# Mutating an antibody Fv against a Micrococcales LysR substrate binding domain-containing protein

Target sequence: MPRDLVIVSHAAPDLAAFVVAGADIAPDLRLRTLDGAAVTEIVDRSGTAVLSIALPELLEAPGEPARLLPATTDGPVWWTEAWAPWGPSGDVGVRVARAFADAIGGRCVVEDGS

Starting Fv, numbered sequentially along each chain: VH: QVQLQQPGTDLVKPGASVKLSCKASGYTLPSYKMHWVKQRPGQGLEWIGNIYSLAGKTNQNEKFKNKATLTVDKSSSTAYMHLSSLTSEDSAVYYCAINQEKREYWGQGTTLTVSS VL: DIVMTQSQKFMSTSVGDRVSVTCKASQNVNKNLAWYQQKPGQSPKALIYSASSRASGVPDRFTGSGSGTDFTLTISDVQSEDLTEYFCEQDYSRPVTFGGGTKLEIK

Computed backbone of the complex, before any changes:
């Protein structure tokens, strides 16, 4: 099973921002899309997918996910699922996901507690 | 220590439905992503799908879209898999699994027998 | 779906030998491949992640190699407890898919 994670945010995610947020973490990160853009991959110099990102989903009734955000509002929440391989390449992917979440004022929850 | 508790066996009749449970304990995160896996005797493993406990969001293998419904009850820390319109092909061991603290944990599996 | 093929369902070996279990993906999965061990009556146990990284507590006689479509689990100095079943798994693309398994048996 991969390392699963989710990014919760009030701001709509911009996929280009993953690469920008990752620029200080690893060189030559780039985007690659699969399944008619249903999945976006962050790939390293060698072509290894360090992070895979599903299409963001807007939760109109956000419930428990909204409680992860520093919020004074009950507004809609974006739910962005992602997954990373285990090992060093996936460690890069998780760091990129965390940097992206920080950049948009969101929260990244990694299911393995790292 | 993370533990996933599943009932050992369940016996059901063809055409019925069943709700398999997986109770999670010992985890330290506010949420988990529960995976469900099917194994028929002498067969490989099949990924059924997963459910994110935080929002009840699911991802399912298209093969199981009309067979399995995944739910979670956060108050009891229990994930459920509802299997409908049971046939002998649904007789299998069903595992639940999660990742926690850089480790992968599996339940011991529920052996489902669909008896004609 | 990405089909994972383990061409040998059974392999005979002896304690102390070196044995290699192979797995082939129907399309590129980069290094997003895991190896699992399953003993009779038990749940699967992860051995190798990311094609070559040993999971915690896994002895160093287990090594994984390969990338793309061709992968190998090698067991050096086979122990009696290693005579069980091994599965590969790709976690590159959904749905997650498993190989059919390879059972190591005493020669």
């Amino acid at each position: 099973m991969p390392r699963d994670l989710v990014i919760v945010s009030h701001a709509a995610p911009d996929l280009a921002a993953f690469v920008v947020a990752g620029a200080d973490i690893a060189p030559d990160l780039r985007l690659r899309t699969l399944d008619g853009a249903a999945v976006t991959e962050i790939v390293d110099r060698s072509g290894t997918a360090v992070l895979s990102i599903a299409l963001p989903e807007l939760l109109e009734a956000p419930g428990e996910p909204a409680r992860l955000l520093p919020a004074t509002t009950d507004g809609p929440v974006w739910w962005t699922e992602a997954w990373a391989p285990w090992g060093p390449s996936g460690d890069v992917g998780v760091r990129v996901a965390r940097a992206f979440a920080d950049a948009i004022g969101g929260r990244c929850v990694v299911e393995d507690g790292s | 220590q993370v533990q996933l508790q599943q009932p050992g066996t369940d016996l059901v009749k063809p055409g019925a439905s069943v709700k398999l449970s997986c109770k999670a304990s010992g985890y330290t995160l506010p949420s988990y992503k529960m995976h469900w896996v099917k194994q028929r005797p002498g067969q490989g493993l099949e990924w059924i799908g997963n459910i994110y406990s935080l929002a009840g969001k699911t991802n399912q293998n298209e093969k199981f879209k009309n067979k399995a419904t995944l739910t979670v009850d956060k108050s009891s820390s229990t994930a459920y898999m509802h299997l409908s319109s049971l046939t002998s092909e649904d007789s299998a061991v069903y595992y639940c699994a999660i990742n926690q603290e850089k480790r992968e944990y599996w339940g011991q599996g529920t052996t489902l027998t669909v008896s004609s | 779906d990405i089909v994972m093929t383990q061409s040998q369902k059974f392999m005979s070996t002896s304690v102390g030998d070196r044995v290699s279990v192979t797995c082939k993906a129907s399309q590129n999965v980069n290094k997003n491949l895991a190896w699992y061990q399953q003993k009779p009556g038990q749940s699967p146990k992860a051995l190798i992640y990311s094609a070559s990284s040993r999971a915690s507590g896994v002895p160093d006689r287990f090594t994984g190699s390969g990338s793309g479509t061709d992968f190998t689990l090698t067991i050096s100095d086979v122990q009696s407890e290693d005579l069980t079943e091994y599965f590969c798994e790709q976690d590159y693309s959904r749905p997650v898919t498993f190989g059919g398994g390879t059972k190591l048996e005493i020669k």

All structures and outcomes described here are model predictions rather than experimental findings.

## VH K to E at position 102

Under this CDR-H3 mutation, predicted binding to the target is worse. K102 rests against target W86, whereas the variant cannot be placed reliably. An acid may be unwelcome so near target D112. The starting Fv remains the working design.

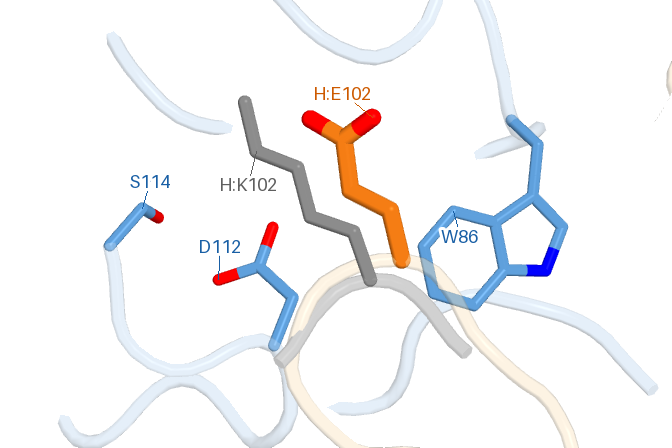
VH K to E at position 102 near target W86, D112 and S114, with the old side chain gray, the new one orange and target residues blue. The close-ups each come from a single predicted structure, whose polar contacts are dashed; a bond that most other predictions lack is treated as absent in the text.

## VL N to R at position 32, S to N at 50 and Y to N at 92

In silico, this variant's affinity improves over the working design. VL R32 (CDR-L1) and N50 (CDR-L2) both pack against target P85, although position 50 gives up a hydrogen bond to the target's W86 backbone. In CDR-L3, N92 only grazes target E41, which the tyrosine hydrogen-bonded. Better coverage of the proline may outweigh these losses, and all three mutations are carried forward.

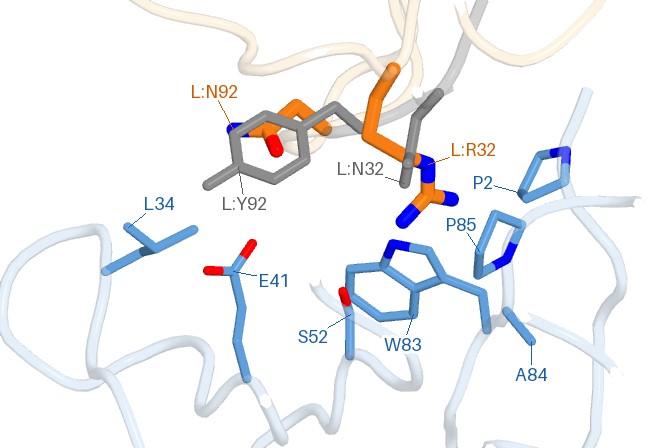
VL Y to N at position 92 and N to R at 32, with target E41 and P85.

## VH K to R at position 33; VL D to A at 91 and N to D at 92

Where these mutations are made, computed affinity drops sharply. VH R33 (CDR-H1) extends its salt bridging from target D4 to E81 and E111, and VL A91 still touches target P2. However, VL D92 brings a negative charge beside target E41, and CDR-H2 loses contacts. Repulsion may contribute, but no mutation is isolated, and none is kept.

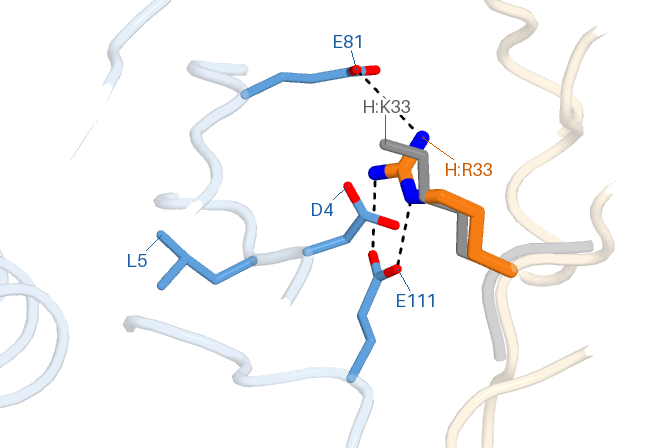
VH K to R at position 33, with target D4, E81 and E111.

## VL N to S at position 50

This reversion is modelled as neutral for binding. Serine trades packing on target P85 for the original hydrogen bond to the W86 backbone, suggesting that the earlier gain owes more to VL positions 32 and 92. The working design keeps N50.

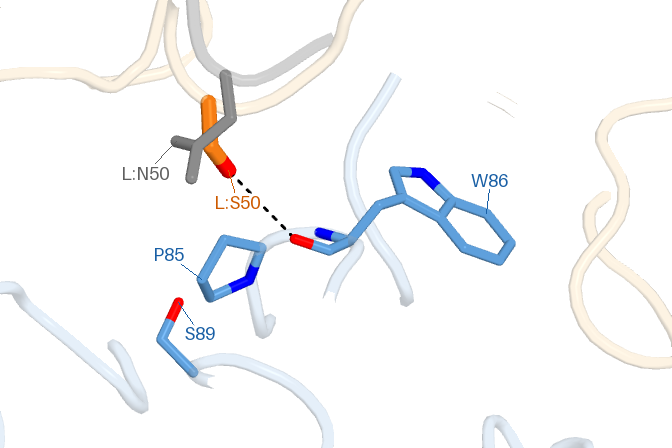
VL N to S at position 50, with target P85 and W86.

## VH Y to K at position 52

With this CDR-H2 mutation, predicted affinity falls. Y52 lies against target V6, W79, E81 and E111 and hydrogen-bonds to the L5 backbone. Lysine reaches only E111, forming a salt bridge, and VH L29, K57 and K102 also lose contacts. These combined losses may outweigh the new charge pair, and Y52 stays.

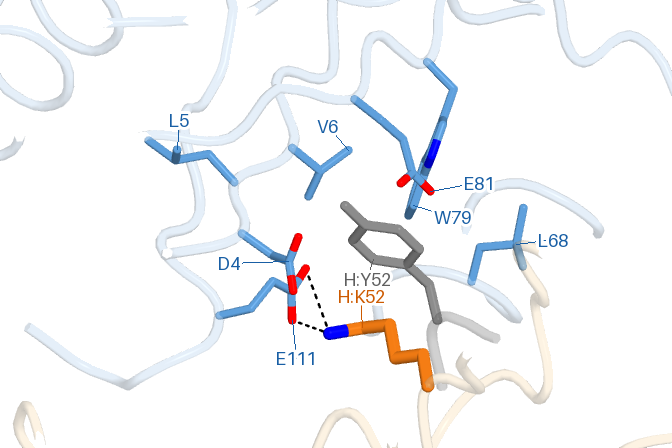
VH Y to K at position 52, with target L5, V6, W79 and E111.

## VH A to D at position 55

Under this CDR-H2 mutation, modelled binding is worse. Aspartate preserves alanine's contact with target W79 and adds P65, so the contacts alone do not explain the decline. Holding a charge against nonpolar rings may be costly. A55 is retained.

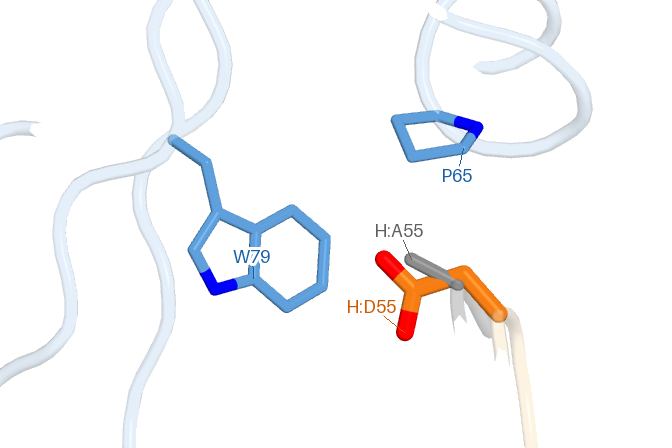
VH A to D at position 55, with target P65 and W79.

## VH N to Q at position 99 and E to S at 104

In silico, this variant's affinity declines steeply, and no dependable binding geometry emerges. In the working design, these CDR-H3 residues hold the target's N-terminus: N99 hydrogen-bonds to the P2 backbone and E104 to that of M1. Lengthening one side chain while shortening the other may undo that hold. Both mutations are discarded.

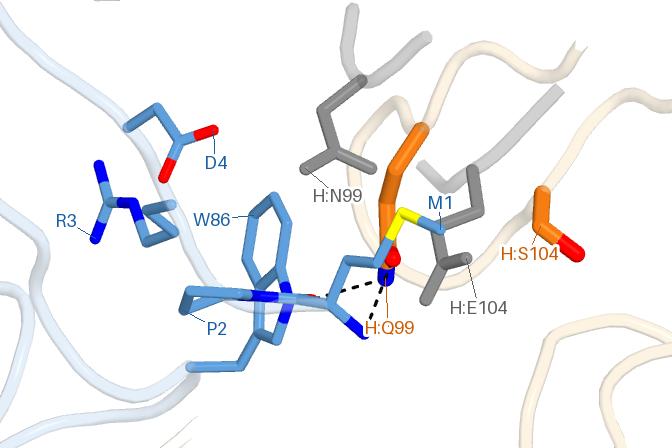
VH N to Q at position 99 and E to S at 104, with target M1 and P2.

## VH L to K at position 29 and E to W at 104

Where this pair is introduced, expected affinity plunges, and the complex cannot be modelled with confidence. L29 (CDR-H1) normally packs against target E111 and G113, while tryptophan at VH 104 removes the carboxylate that binds target M1. Either change could be responsible, and neither is kept.

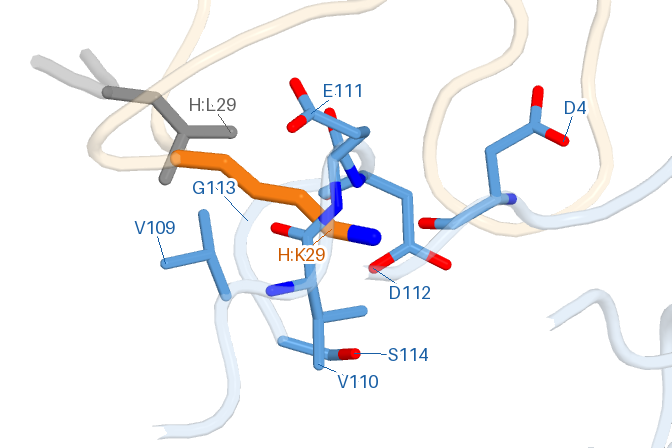
VH L to K at position 29, laid onto the earlier design's pose, with target E111 and G113.

## VL Y to D at position 49

This framework mutation is a predicted downgrade to binding. Aspartate still touches target W86 and adds a hydrogen bond to its backbone, but VH L29, K57 and K102 lose contacts. An aromatic ring probably partners tryptophan better than a small acid does, and Y49 stays.

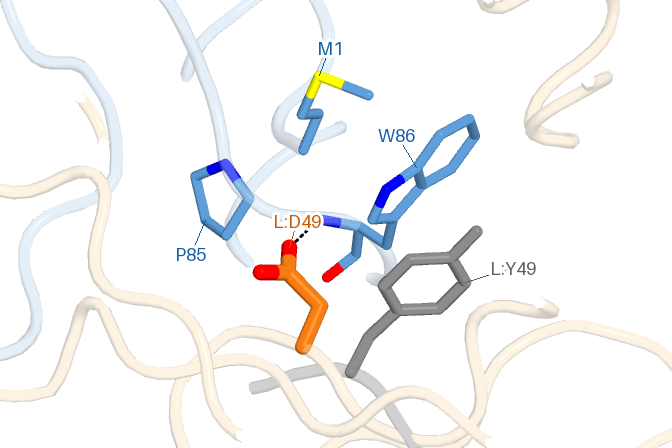
VL Y to D at position 49, with target P85 and W86.

## VH N to R at position 99; VL R to N at 32

With these mutations, computed affinity falls. VH R99 preserves contacts with target P2 and W86 and adds M1, while VL N32 still meets target P85. Elsewhere, VH Y52 and K102 lose hydrogen bonds to the target backbone, perhaps because the bulkier R99 shifts the fit. The pair is dropped.

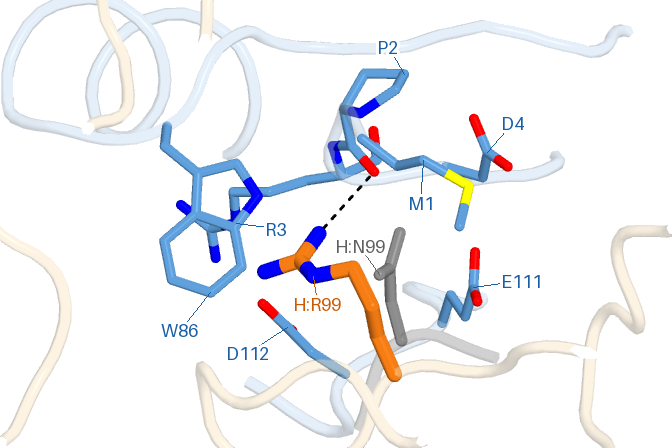
VH N to R at position 99, with target M1, P2 and W86.

## VH Y to M at position 32, Y to E at 52 and K to R at 57

Under these mutations, predicted binding is essentially unaffected. VH M32 (CDR-H1) loses a marginal contact with target E111, and R57 (CDR-H2) reproduces lysine's salt bridge to target E57. VH E52 retains only the packing on target W79 and sits near the like-charged E111. A new salt bridge from VH K33 to E111 may compensate, so the tyrosine at 52 appears replaceable in some settings. The working design is unchanged.

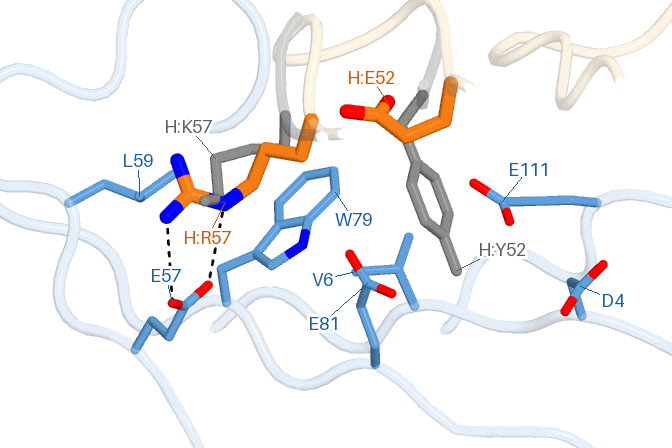
VH Y to E at position 52 and K to R at 57, with target E57, W79 and E111.

## VL N to K at position 92

In silico, this variant's affinity improves over the working design. Asparagine only brushes target E41, whereas the longer lysine packs against target L34. That packing, perhaps with attraction toward E41, seems to outweigh the nearby positive charge of target R32. K92 is adopted.

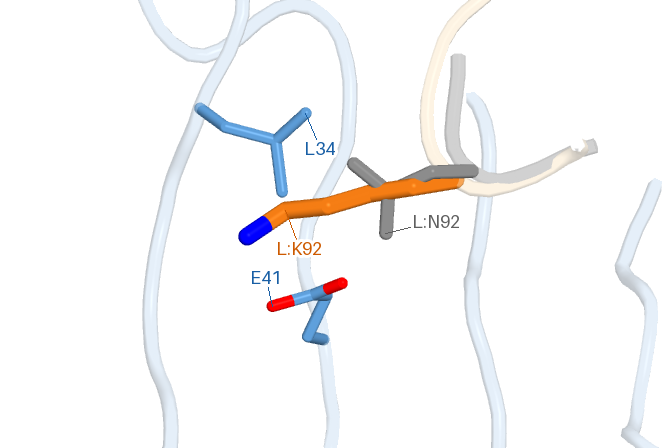
VL N to K at position 92, with target L34 and E41.

## VH K to G at position 57 and E to A at 104; VL R to N at 32

Where these mutations are combined, predicted affinity drops sharply and the binding mode becomes uncertain. They remove the side chains that pair with target E57, hydrogen-bond to M1 and cover P85, respectively. Their effects cannot be separated, and none is carried forward.

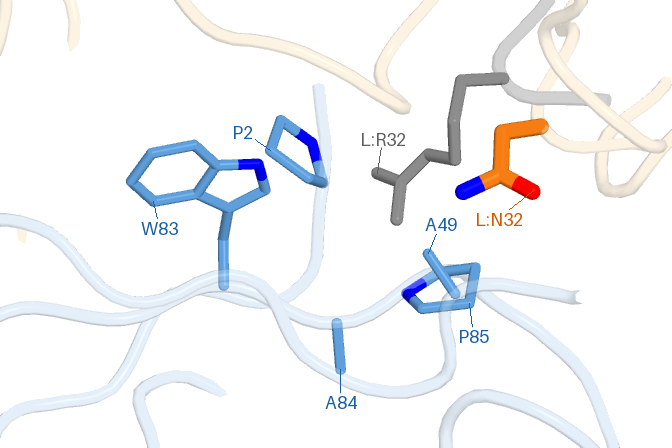
VL R to N at position 32, with target W83, A84 and P85.

## VH H to F at position 35

This CDR-H1 mutation is computed to be neutral for binding. Phenylalanine gives up histidine's hydrogen bond to target D4 but still packs against M1, which VL V96 now touches too. A nonpolar ring apparently suffices beside the methionine. The working design retains H35.

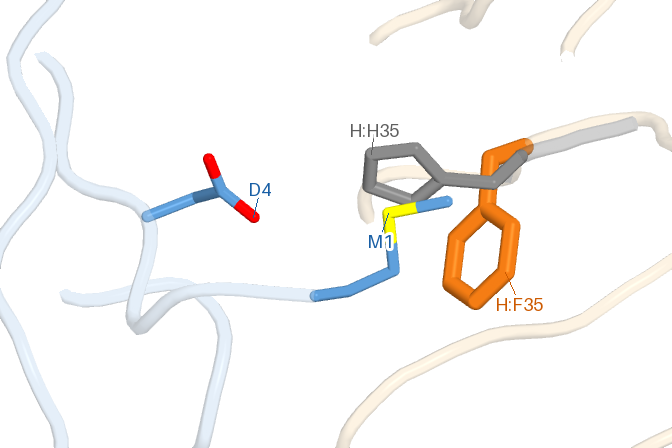
VH H to F at position 35, with target M1 and D4.

## VL P to T at position 95

With this CDR-L3 mutation, predicted affinity rises. Neither residue touches the target consistently, but VL K92 gains a salt bridge to target E41 and VH K102 packs against target W86. Removing proline's constraint may let the loop settle more favorably. T95 joins the working design.

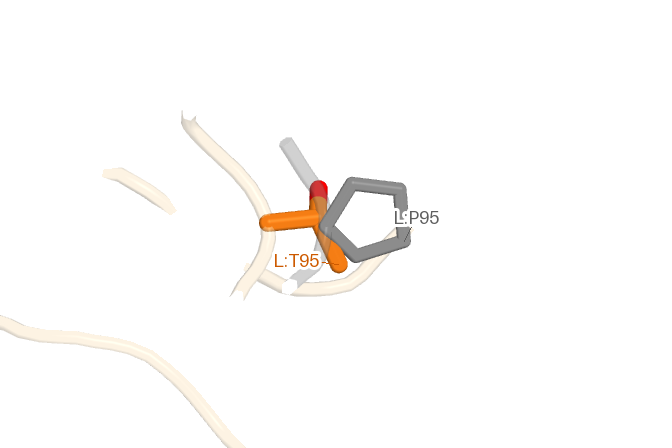
VL P to T at position 95, with no target residue close enough to be drawn.

## VH A to F at position 97 and Q to N at 100; VL D to M at 91

Under these mutations, modelled binding is far worse, with no reliable placement on the target. In the working design, VH A97 skims target M1, VH Q100 hydrogen-bonds to the target's E111 backbone, and VL D91 packs against target P2. Larger residues at 97 and 91 may crowd the target's N-terminus. All three are discarded.

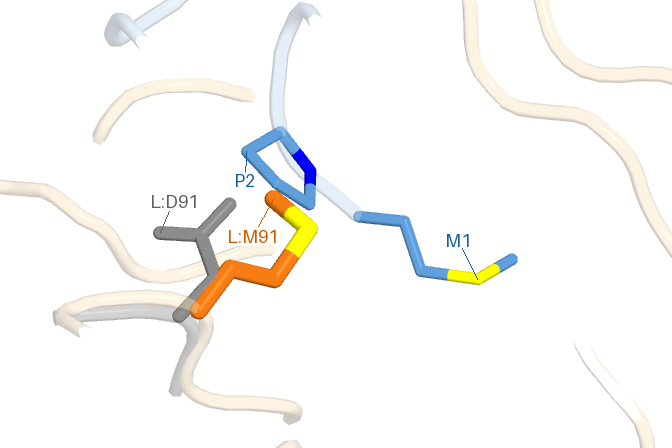
VL D to M at position 91, laid onto the earlier design's pose, with target M1 and P2.

## VH Y to K at position 32 and N to R at 59

In silico, this variant's affinity improves over the working design. VH K32 keeps the backbone-mediated hydrogen bond to target E111 and adds a salt bridge and further hydrogen bonding there, while VH N99 gains contacts with target D4, E111 and D112. In CDR-H2, R59 forfeits asparagine's hydrogen bond to target E81 and has no stable partner. The contacts point toward K32, but the mutations are tested, and adopted, together.

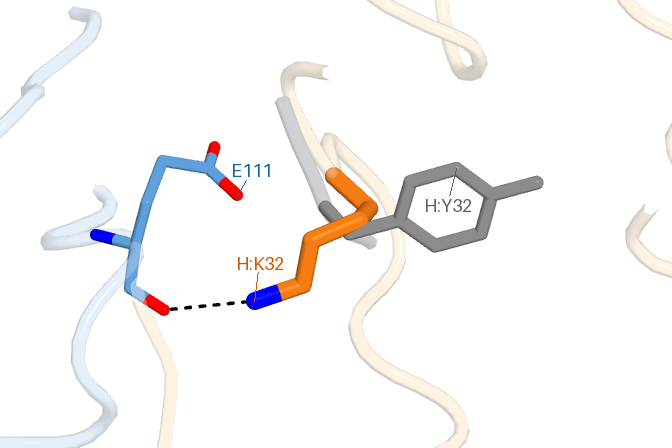
VH Y to K at position 32, with target E111.

## VH S to N at position 31; VL R to D at 32

Where this pair is introduced, expected affinity falls steeply. VH N31 (CDR-H1), like serine, only grazes target E111, and VL D32 still packs against target P85. VH R59 gains a salt bridge to target D4, but VH N99 and K102 lose hydrogen bonds to the target backbone. The charge reversal may unsettle the fit on this acidic target, although it is not tested alone. Neither mutation is kept.

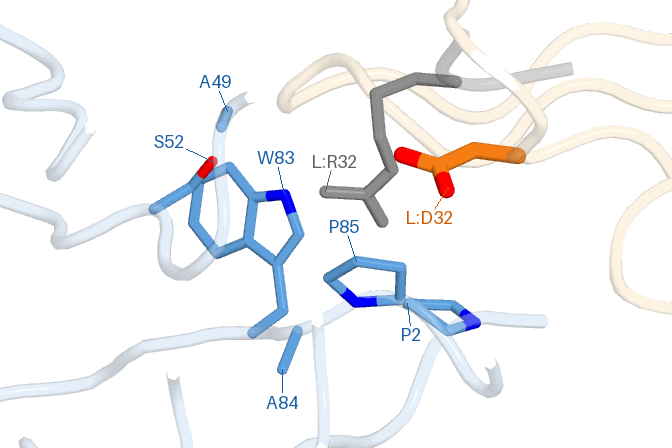
VL R to D at position 32, with target W83, A84 and P85.

## The resulting design and the target's preferences

The best design carries VH K32 and R59 with VL R32, N50, K92 and T95. Its interface is modelled with confidence, and its predicted binding is far better than that of the starting Fv.

Final sequence: VH: QVQLQQPGTDLVKPGASVKLSCKASGYTLPSKKMHWVKQRPGQGLEWIGNIYSLAGKTRQNEKFKNKATLTVDKSSSTAYMHLSSLTSEDSAVYYCAINQEKREYWGQGTTLTVSS VL: DIVMTQSQKFMSTSVGDRVSVTCKASQNVNKRLAWYQQKPGQSPKALIYNASSRASGVPDRFTGSGSGTDFTLTISDVQSEDLTEYFCEQDKSRTVTFGGGTKLEIK

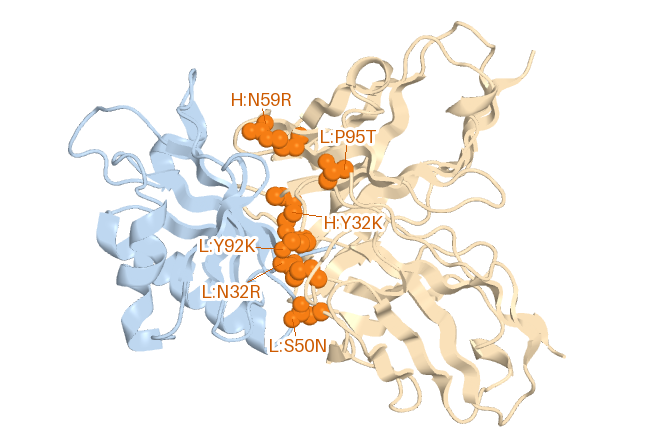
The whole final complex, with the target pale blue, the binder pale orange and side chains that differ from the start as orange spheres.

The predictions favor a polar pocket for the target's N-terminus, with VH N99 and E104 and VL Y36 and E89 bonding to its backbone and a ring at VH 35 beside M1. Around it, they favor basic residues facing the target's acids: VH K32 for E111, VH K33 for D4 and E81, lysine or arginine at VH 57 for E57, and VL K92 for E41, helped by threonine at VL 95. The target's exposed rings suit packing partners, namely VH Y52, L54 and A55 at W79, VL Y49 at W86, and VL R32 at P85.

The predictions disfavor acids at VH 55, VH 102 and VL 49, and lysine at VH 52. On the less direct evidence of combined mutations, they also argue against acids at VL 32 and 92, added bulk around target M1 and P2, and any loss of VH E104.